# Substitutions in an antibody Fv against UPF0102 protein B551_0207795

The target was UPF0102 protein B551_0207795 from Burkholderiales.

Target sequence (residues cited without a prefix): MRTFKSTAHDPARRSAAGSGAGSETEAKDTSKARGERAEARALAYLQGQGLALVVRNYRCKGGELDLVMRAPDGTLVFVEVRSRSSDAFGGALASITVTKRQRILQAANHYLATLDHAPRCRLDVVAIGPRRLEWLRDAFGAGESE

Starting Fv (heavy chain H: and light chain L:, each numbered sequentially): VH: QVQLQQSDAELVKPGASVKISCKASGYGNTSYAIHWAKQKPEQGLEWIGYILILVGFTKYNEKFKGKATLTADKSSSTAYMQLNSLTSEDSAVYFCKRDGSDHWGQGTTLTVSS VL: DIQMTQSPASLSVSVGETVTITCRASENVKGSVAWYQQKQGKSPQLLVYANRPPADGVPSRFSGSGSGTQYSLKINSLQSEDFGSYYCQHNLRSPLTFGGGTRLEIK

Structure prediction before any mutation:
Amino acid sequence: MRTFKSTAHDPARRSAAGSGAGSETEAKDTSKARGERAEARALAYLQGQGLALVVRNYRCKGGELDLVMRAPDGTLVFVEVRSRSSDAFGGALASITVTKRQRILQAANHYLATLDHAPRCRLDVVAIGPRRLEWLRDAFGAGESE
Amino acid sequence: QVQLQQSDAELVKPGASVKISCKASGYGNTSYAIHWAKQKPEQGLEWIGYILILVGFTKYNEKFKGKATLTADKSSSTAYMQLNSLTSEDSAVYFCKRDGSDHWGQGTTLTVSS
Amino acid sequence: DIQMTQSPASLSVSVGETVTITCRASENVKGSVAWYQQKQGKSPQLLVYANRPPADGVPSRFSGSGSGTQYSLKINSLQSEDFGSYYCQHNLRSPLTFGGGTRLEIK
Repeated sequence: MRTFKSTAHDPARRSAAGSGAGSETEAKDTSKARGERAEARALAYLQGQGLALVVRNYRCKGGELDLVMRAPDGTLVFVEVRSRSSDAFGGALASITVTKRQRILQAANHYLATLDHAPRCRLDVVAIGPRRLEWLRDAFGAGESE
Repeated sequence: QVQLQQSDAELVKPGASVKISCKASGYGNTSYAIHWAKQKPEQGLEWIGYILILVGFTKYNEKFKGKATLTADKSSSTAYMQLNSLTSEDSAVYFCKRDGSDHWGQGTTLTVSS
Repeated sequence: DIQMTQSPASLSVSVGETVTITCRASENVKGSVAWYQQKQGKSPQLLVYANRPPADGVPSRFSGSGSGTQYSLKINSLQSEDFGSYYCQHNLRSPLTFGGGTRLEIK
């Protein structure tokens, strides 16, 4: 299953010799590995905030969702994870194109169609830059223009 | 605390269309489904369908497919129901209700008359 | 579709009496039944879910019970403000059908 990841992130720097982190550093050097690390960091962060994982990397024709989580109050939370190479650019929300938003919404709609009735739901963005993680709750939805 | 404000009563001719709105005020309402129901004078309630404002996901009672179209706008926290090809059988009060809430909209009376 | 058969259609009773209104579902709805009260000219209001305490602000004289296909709303010691119409609704799966309603009138 293909995750929805930015390719703009810089390659990970190589570790200095003599550290115990060498093999994990090498695994983090690819664009795919960077995206998987960002998704894993986002998942761990959200679980630490009390959310439970429902499914990862949900895909349908024309759409995909990085994470589907459940909040303690039962709310279903669709999460887009963004890996950024710089903290200086605009917000993480601005980096998500109209086309990308439509793909996320299509996957959310596809997932919702598998349920017997509508849950409470929202759509969040987790952005991971070089020095910080930002969690944007209720970031966007249907009917909104860019 | 949620409040649902529906659009004003409508008097329309047969064959026309009408669009009824349901604005949810208060925090977090776009995360819930908005349900719609019909009540003809001195009659019971009929469930029409729902829409999740956040994503525009809909479910319809089959009886209302083609008659009712549900849409939503997240930024204004508003659900809409359009009723097409109106006849006297569509004269009713239409209610919206947030899923999981005690609260209903105040109702919108539709009168279809020549 | 799941049908909700509500009875009686109307009931004439005195203040202080105890009333039971029933809904039969055409299939097992797994306790997913709500009861609403509607006063003349007003929106319906939630009273109680089956087997749950009444909603906030609803007097404890209202109780909902049932399982499987059989559900009841009980109103102990009726008050004058309890007269109006009552509806059950299941919330198991679409369409979320209502019962036909019960009109509760003063004898």

All structures here were computed rather than measured, so every effect on binding is a prediction.

## Step 1: H:Y50F + H:L54V + H:V55Y

In the model, H:Y50F + H:L54V + H:V55Y seemed strongly unfavorable to binding when placed in the starting design, our first template. In that template's CDR-H2, H:Y50 lay against A118, H:L54 against C121 and R122, and H:V55 against L105 and N109. The variant had no reliable pose, so its contacts could not be read or the damage assigned to one substitution.

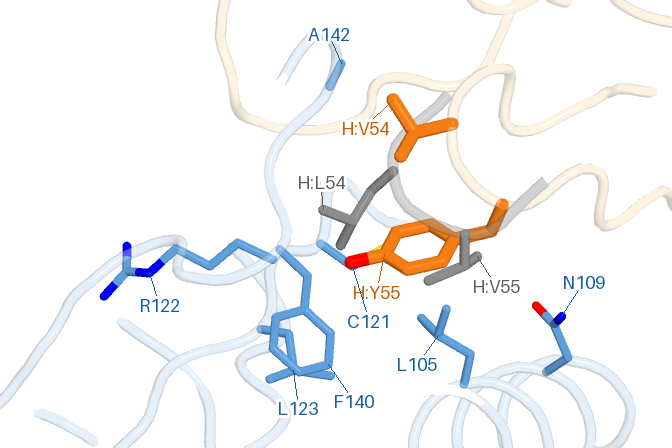
H:V55Y and H:L54V near L105, N109, C121 and R122, with old side chains gray, new ones orange and target residues blue. Only one of the repeated predictions is pictured each time, with dashes for its possible hydrogen bonds; the discussion ignores those that don't recur across predictions.

## Step 2: H:S31W

H:S31W was predicted to reduce affinity and was dropped. The CDR-H1 serine had hydrogen-bonded to R120 and paired its backbone with that of C121. Tryptophan kept the pairing and spread over R120, C121 and R122, but gave up the bond to R120. The extra surface apparently did not repay that polar contact.

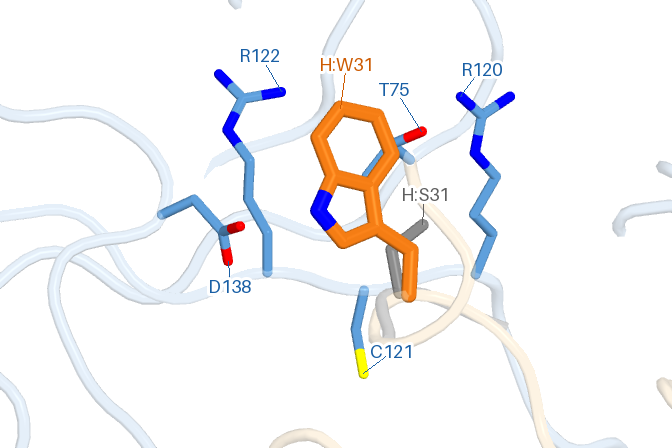
H:S31W beside R120, C121 and R122.

## Step 3: H:V55I

The computed effect of H:V55I on binding was unfavorable, so valine stayed. Isoleucine preserved the L105 contact and the backbone hydrogen bond to N109, and also reached F78, A108, L112 and C121. Nearby, H:F57 gained A118 while H:L52 lost L112. One more methylene may have crowded the neighbors, although the contacts alone did not explain the decline.

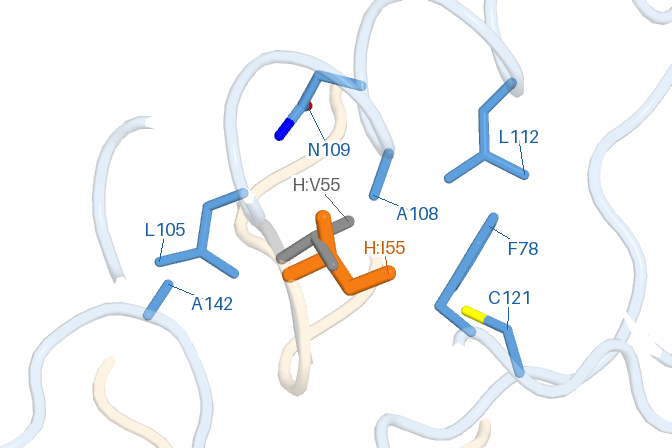
H:V55I among F78, L105, A108, N109, L112 and C121.

## Step 4: H:V55N

Against the template, H:V55N was predicted to make a far poorer binder. The complex could no longer be placed with confidence. Valine had rested on the target helix at L105 and N109, and an amide probably paid too much to shed its water there.

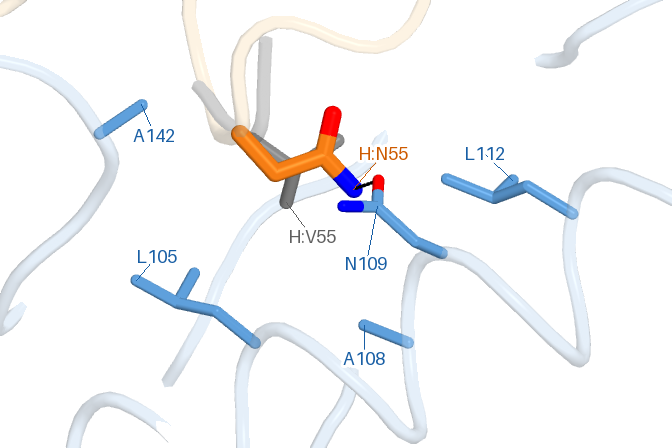
H:V55N facing L105, A108, N109 and L112.

## Step 5: L:L92N

Checked in silico, L:L92N looked like a wash, and the template stood. The CDR-L3 leucine had only grazed D116 and H117, and asparagine made no lasting contact. So peripheral a side chain presumably had little to lose.

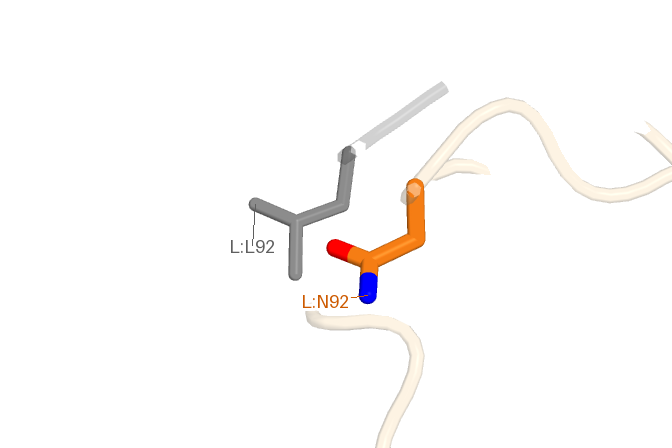
L:L92N, with no target residue near enough to draw.

## Step 6: H:Y50N

Modelled in the template, H:Y50N appeared highly unfavorable to binding. Tyrosine had covered A118, whereas the asparagine variant found no dependable docking. A short polar side chain probably could not replace a broad ring against this target loop.

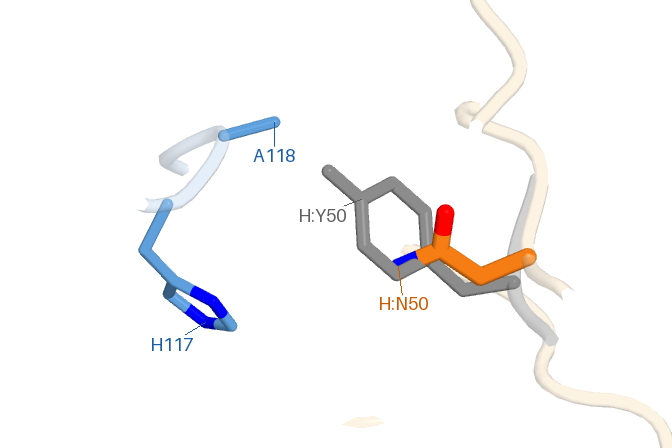
H:Y50N next to H117 and A118.

## Step 7: H:Y32W + H:A33V + H:G56N

The prediction for H:Y32W + H:A33V + H:G56N was a large loss of affinity. H:V33 picked up A118, and H:N56 leaned on A142, which glycine had only brushed. However, H:W32 lost the tyrosine's packing and hydrogen bond with R120, H:S31 lost its own bond to R120, and H:K74 lost its backbone pairing with A142. Releasing R120 was a plausible cost, but this step could not separate the three substitutions.

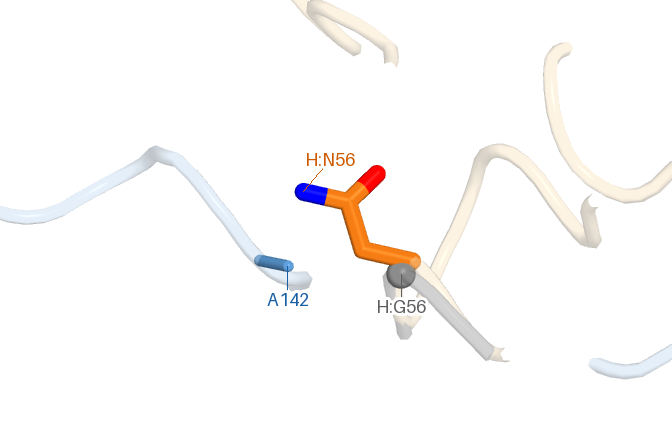
H:G56N alongside A142.

## Step 8: H:Y32L

For H:Y32L, the modelled effect on binding came out unfavorable, and tyrosine was retained. Leucine still touched R120 but could not hydrogen-bond to it, and the pose shifted. This suggested that nonpolar contact alone was not enough at this arginine.

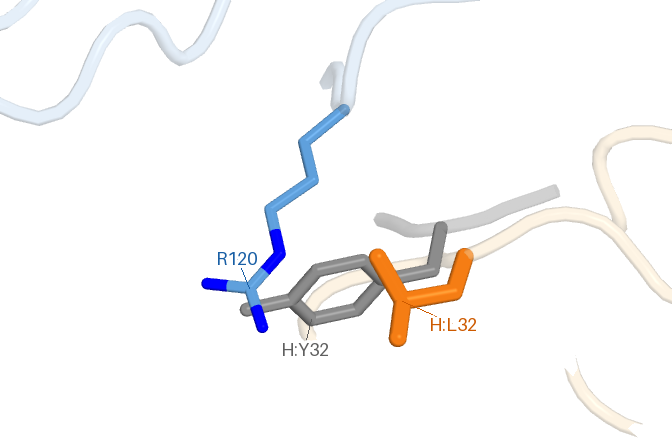
H:Y32L beside R120.

## Step 9: H:G56V

Relative to the template, H:G56V was predicted to leave binding about unchanged and was not adopted. Valine turned a glancing contact with A142 into real packing, while framework residue H:K74 lost its salt bridge to D138 and its backbone bond to A142. Gain and loss may have cancelled.

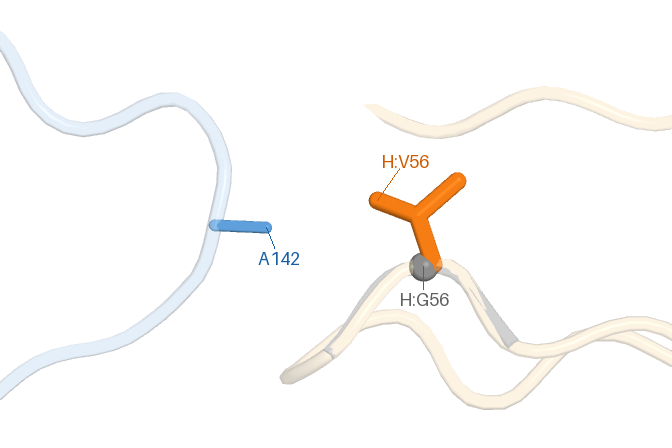
H:G56V next to A142.

## Step 10: H:Y50I

In silico, H:Y50I looked like a severe downgrade. No trustworthy pose remained once the tyrosine over A118 was replaced. Since isoleucine fared as poorly as asparagine, hydrophobicity alone seemed insufficient, and the ring's shape, reach or hydroxyl probably mattered.

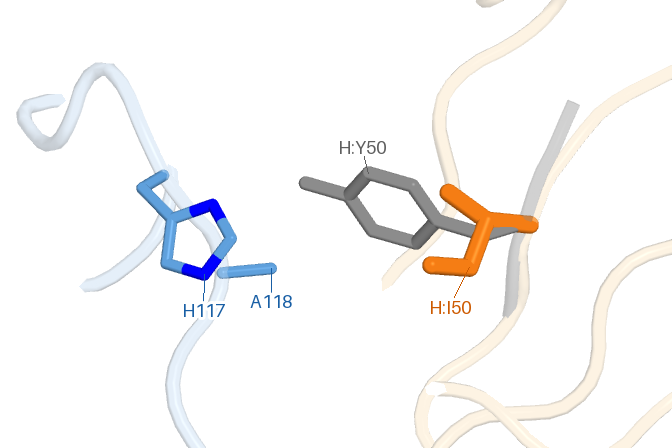
H:Y50I near H117 and A118.

## Step 11: H:Y32Q + H:L54H + H:F57W

H:Y32Q + H:L54H + H:F57W seemed very unfavorable to binding when modelled in the template. The original residues had engaged R120, the C121–R122 strand, and helix residues N109, L112 and A113, respectively. With all three patches altered, the model settled on no convincing arrangement, and no one substitution could be blamed.

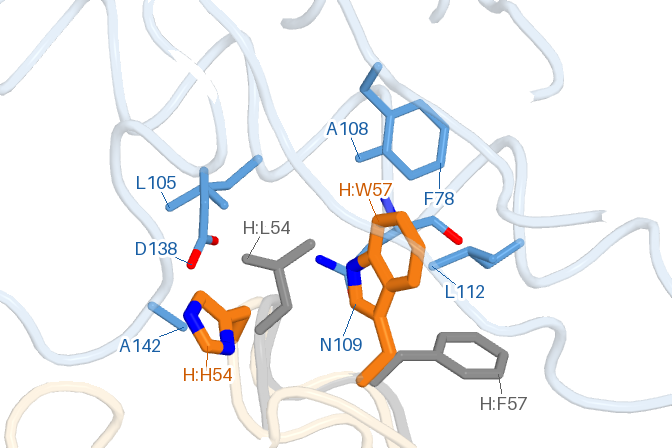
H:F57W and H:L54H laid onto the template's pose, near F78, N109, L112, D138 and A142.

## Step 12: H:L54E

H:L54E was computed to be roughly affinity-neutral, so leucine stayed. Glutamate kept the packing on C121 and R122 and the backbone bond to A142, and added a hydrogen bond to the L123 backbone. H:V55 also gained C121, and H:K74 bonded to the F140 backbone. The new carboxylate sat close to D138, however, and repulsion may have offset these gains.

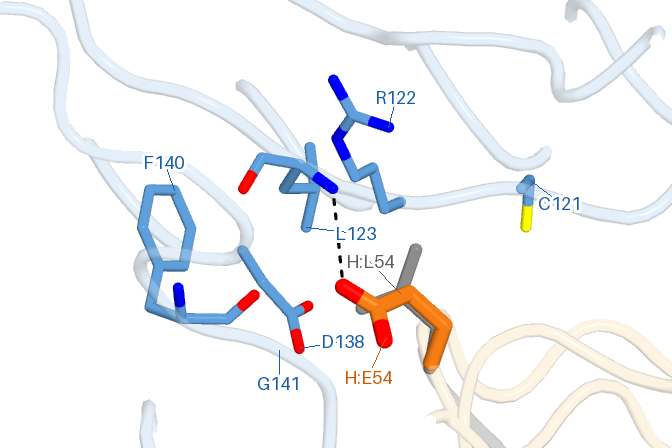
H:L54E among C121, R122, L123 and D138.

## Step 13: H:L52I

The predicted effect of H:L52I on binding was favorable, and this variant became the template. Leucine had touched L112, A118 and C121. Isoleucine kept only C121, which H:V55 now reached as well. The contacts offered no clear explanation, though branching at the beta carbon may have steadied CDR-H2.

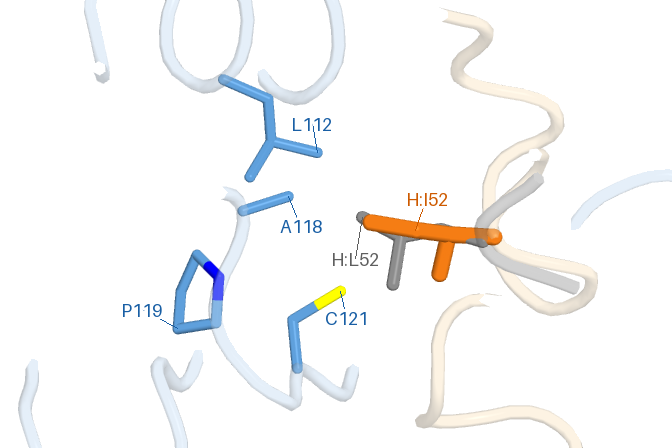
H:L52I with L112, A118, P119 and C121.

## Step 14: H:G28D + H:I53M + L:S94L

Against the new template, H:G28D + H:I53M + L:S94L was predicted to make a better binder, and all three were carried forward. Where serine had made no stable contact, L:L94 packed against D116 and H117 and paired with the D116 backbone. H:M53, like the isoleucine before it, only skimmed A142. H:D28 replaced a glycine that had brushed R120, and it came near the like charge of D138.

The pose shifted, giving hydrogen bonds from H:Y50 to the H117 backbone and from H:K59 to the L115 backbone, while H:K74 stopped packing against E144. A fuller grip on L115–H117 may have driven the gain, but no substitution was tested alone.

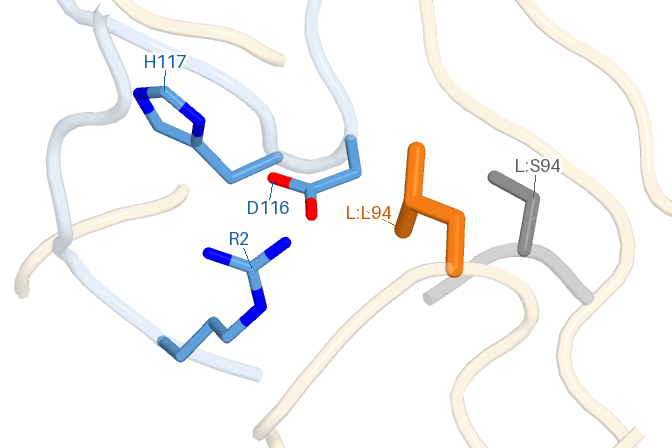
L:S94L near R2, D116 and H117.

## Step 15: H:F57L

Checked computationally, H:F57L looked like an upgrade and joined the template. Leucine covered N109, L112 and A113 as phenylalanine had, though without the backbone hydrogen bond to N109. The pose moved again: H:I52 traded C121 for L112 and A118, H:K19 formed a salt bridge with E144, H:D28 left the vicinity of D138, and H:Y50 lost its bond to H117. The smaller side chain may have let the Fv seat more comfortably on the helix.

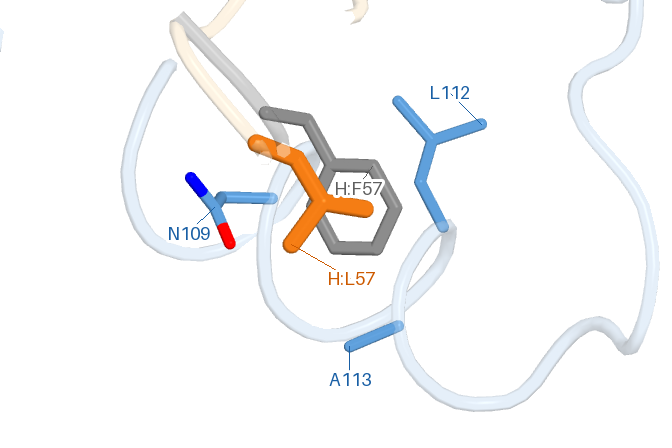
H:F57L against N109, L112 and A113.

## Step 16: H:G56N

Placed alone in this template, H:G56N seemed strongly unfavorable to predicted binding and was rejected. Glycine had scarcely met N109 and A142, yet asparagine left no credible pose. Because valine had been tolerated in step 9, a strict need for glycine was unlikely, at least in that earlier pose. The amide may have suited the site poorly, or the shifted pose may have left less room.

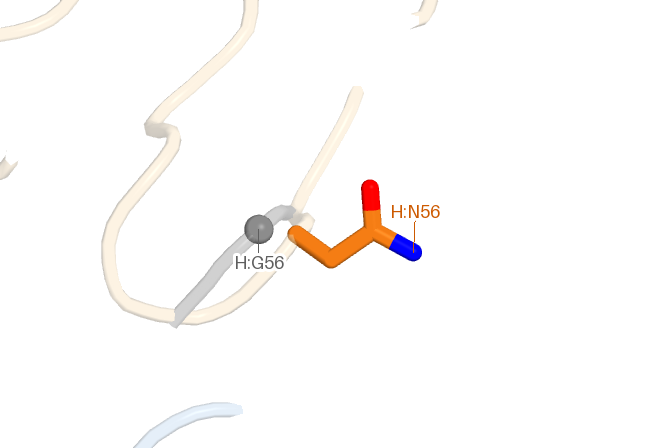
H:G56N, with no target residue within drawing distance.

## The resulting design

The best design came from step 15 and carried H:G28D + H:L52I + H:I53M + H:F57L + L:S94L. It was predicted to bind far better than the start, with a confidently modelled interface.

Its sequence: VH: QVQLQQSDAELVKPGASVKISCKASGYDNTSYAIHWAKQKPEQGLEWIGYIIMLVGLTKYNEKFKGKATLTADKSSSTAYMQLNSLTSEDSAVYFCKRDGSDHWGQGTTLTVSS VL: DIQMTQSPASLSVSVGETVTITCRASENVKGSVAWYQQKQGKSPQLLVYANRPPADGVPSRFSGSGSGTQYSLKINSLQSEDFGSYYCQHNLRLPLTFGGGTRLEIK

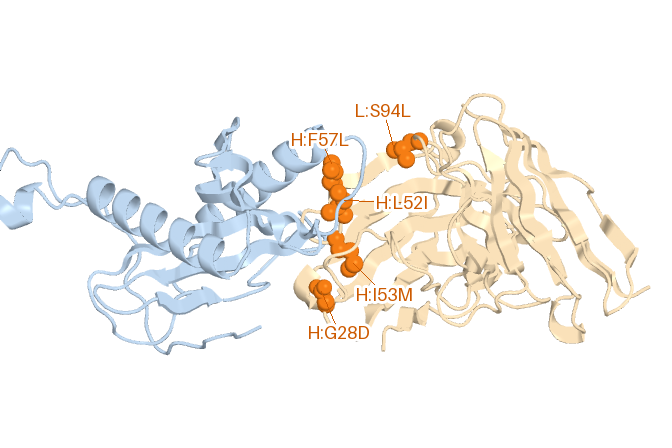
The whole final complex, with the target pale blue, the binder pale orange and the side chains that differ from the start as orange spheres.

## What the target wanted from a binder

The predictions favored an interface led by the heavy chain, with medium-sized aliphatic residues on the L105–A113 helix and its surroundings. H:I52 met L112 and A118, H:V55 and H:L57 lay along the helix, and H:L54 reached F78 and C121–L123. Fit appeared to matter more than bulk: leucine outdid phenylalanine at H:57, while valine outdid both isoleucine and asparagine at H:55. H:54 accepted glutamate without benefit, and H:50 did best with tyrosine over A118.

Around R120, the models preferred polar partners. H:S31 and H:Y32 supplied hydrogen bonds, and H:D28 added a salt bridge in the final complex. Framework residues, never varied, held the target's tail: H:K74 engaged D138, G141 and A142, while H:K19, H:T71, H:A72 and H:Y80 gathered around E144.

The predictions argued against trading the R120 hydrogen bonds for hydrophobic surface, replacing H:Y50 with a smaller nonaromatic residue, enlarging H:V55, or putting asparagine at H:55 or H:56.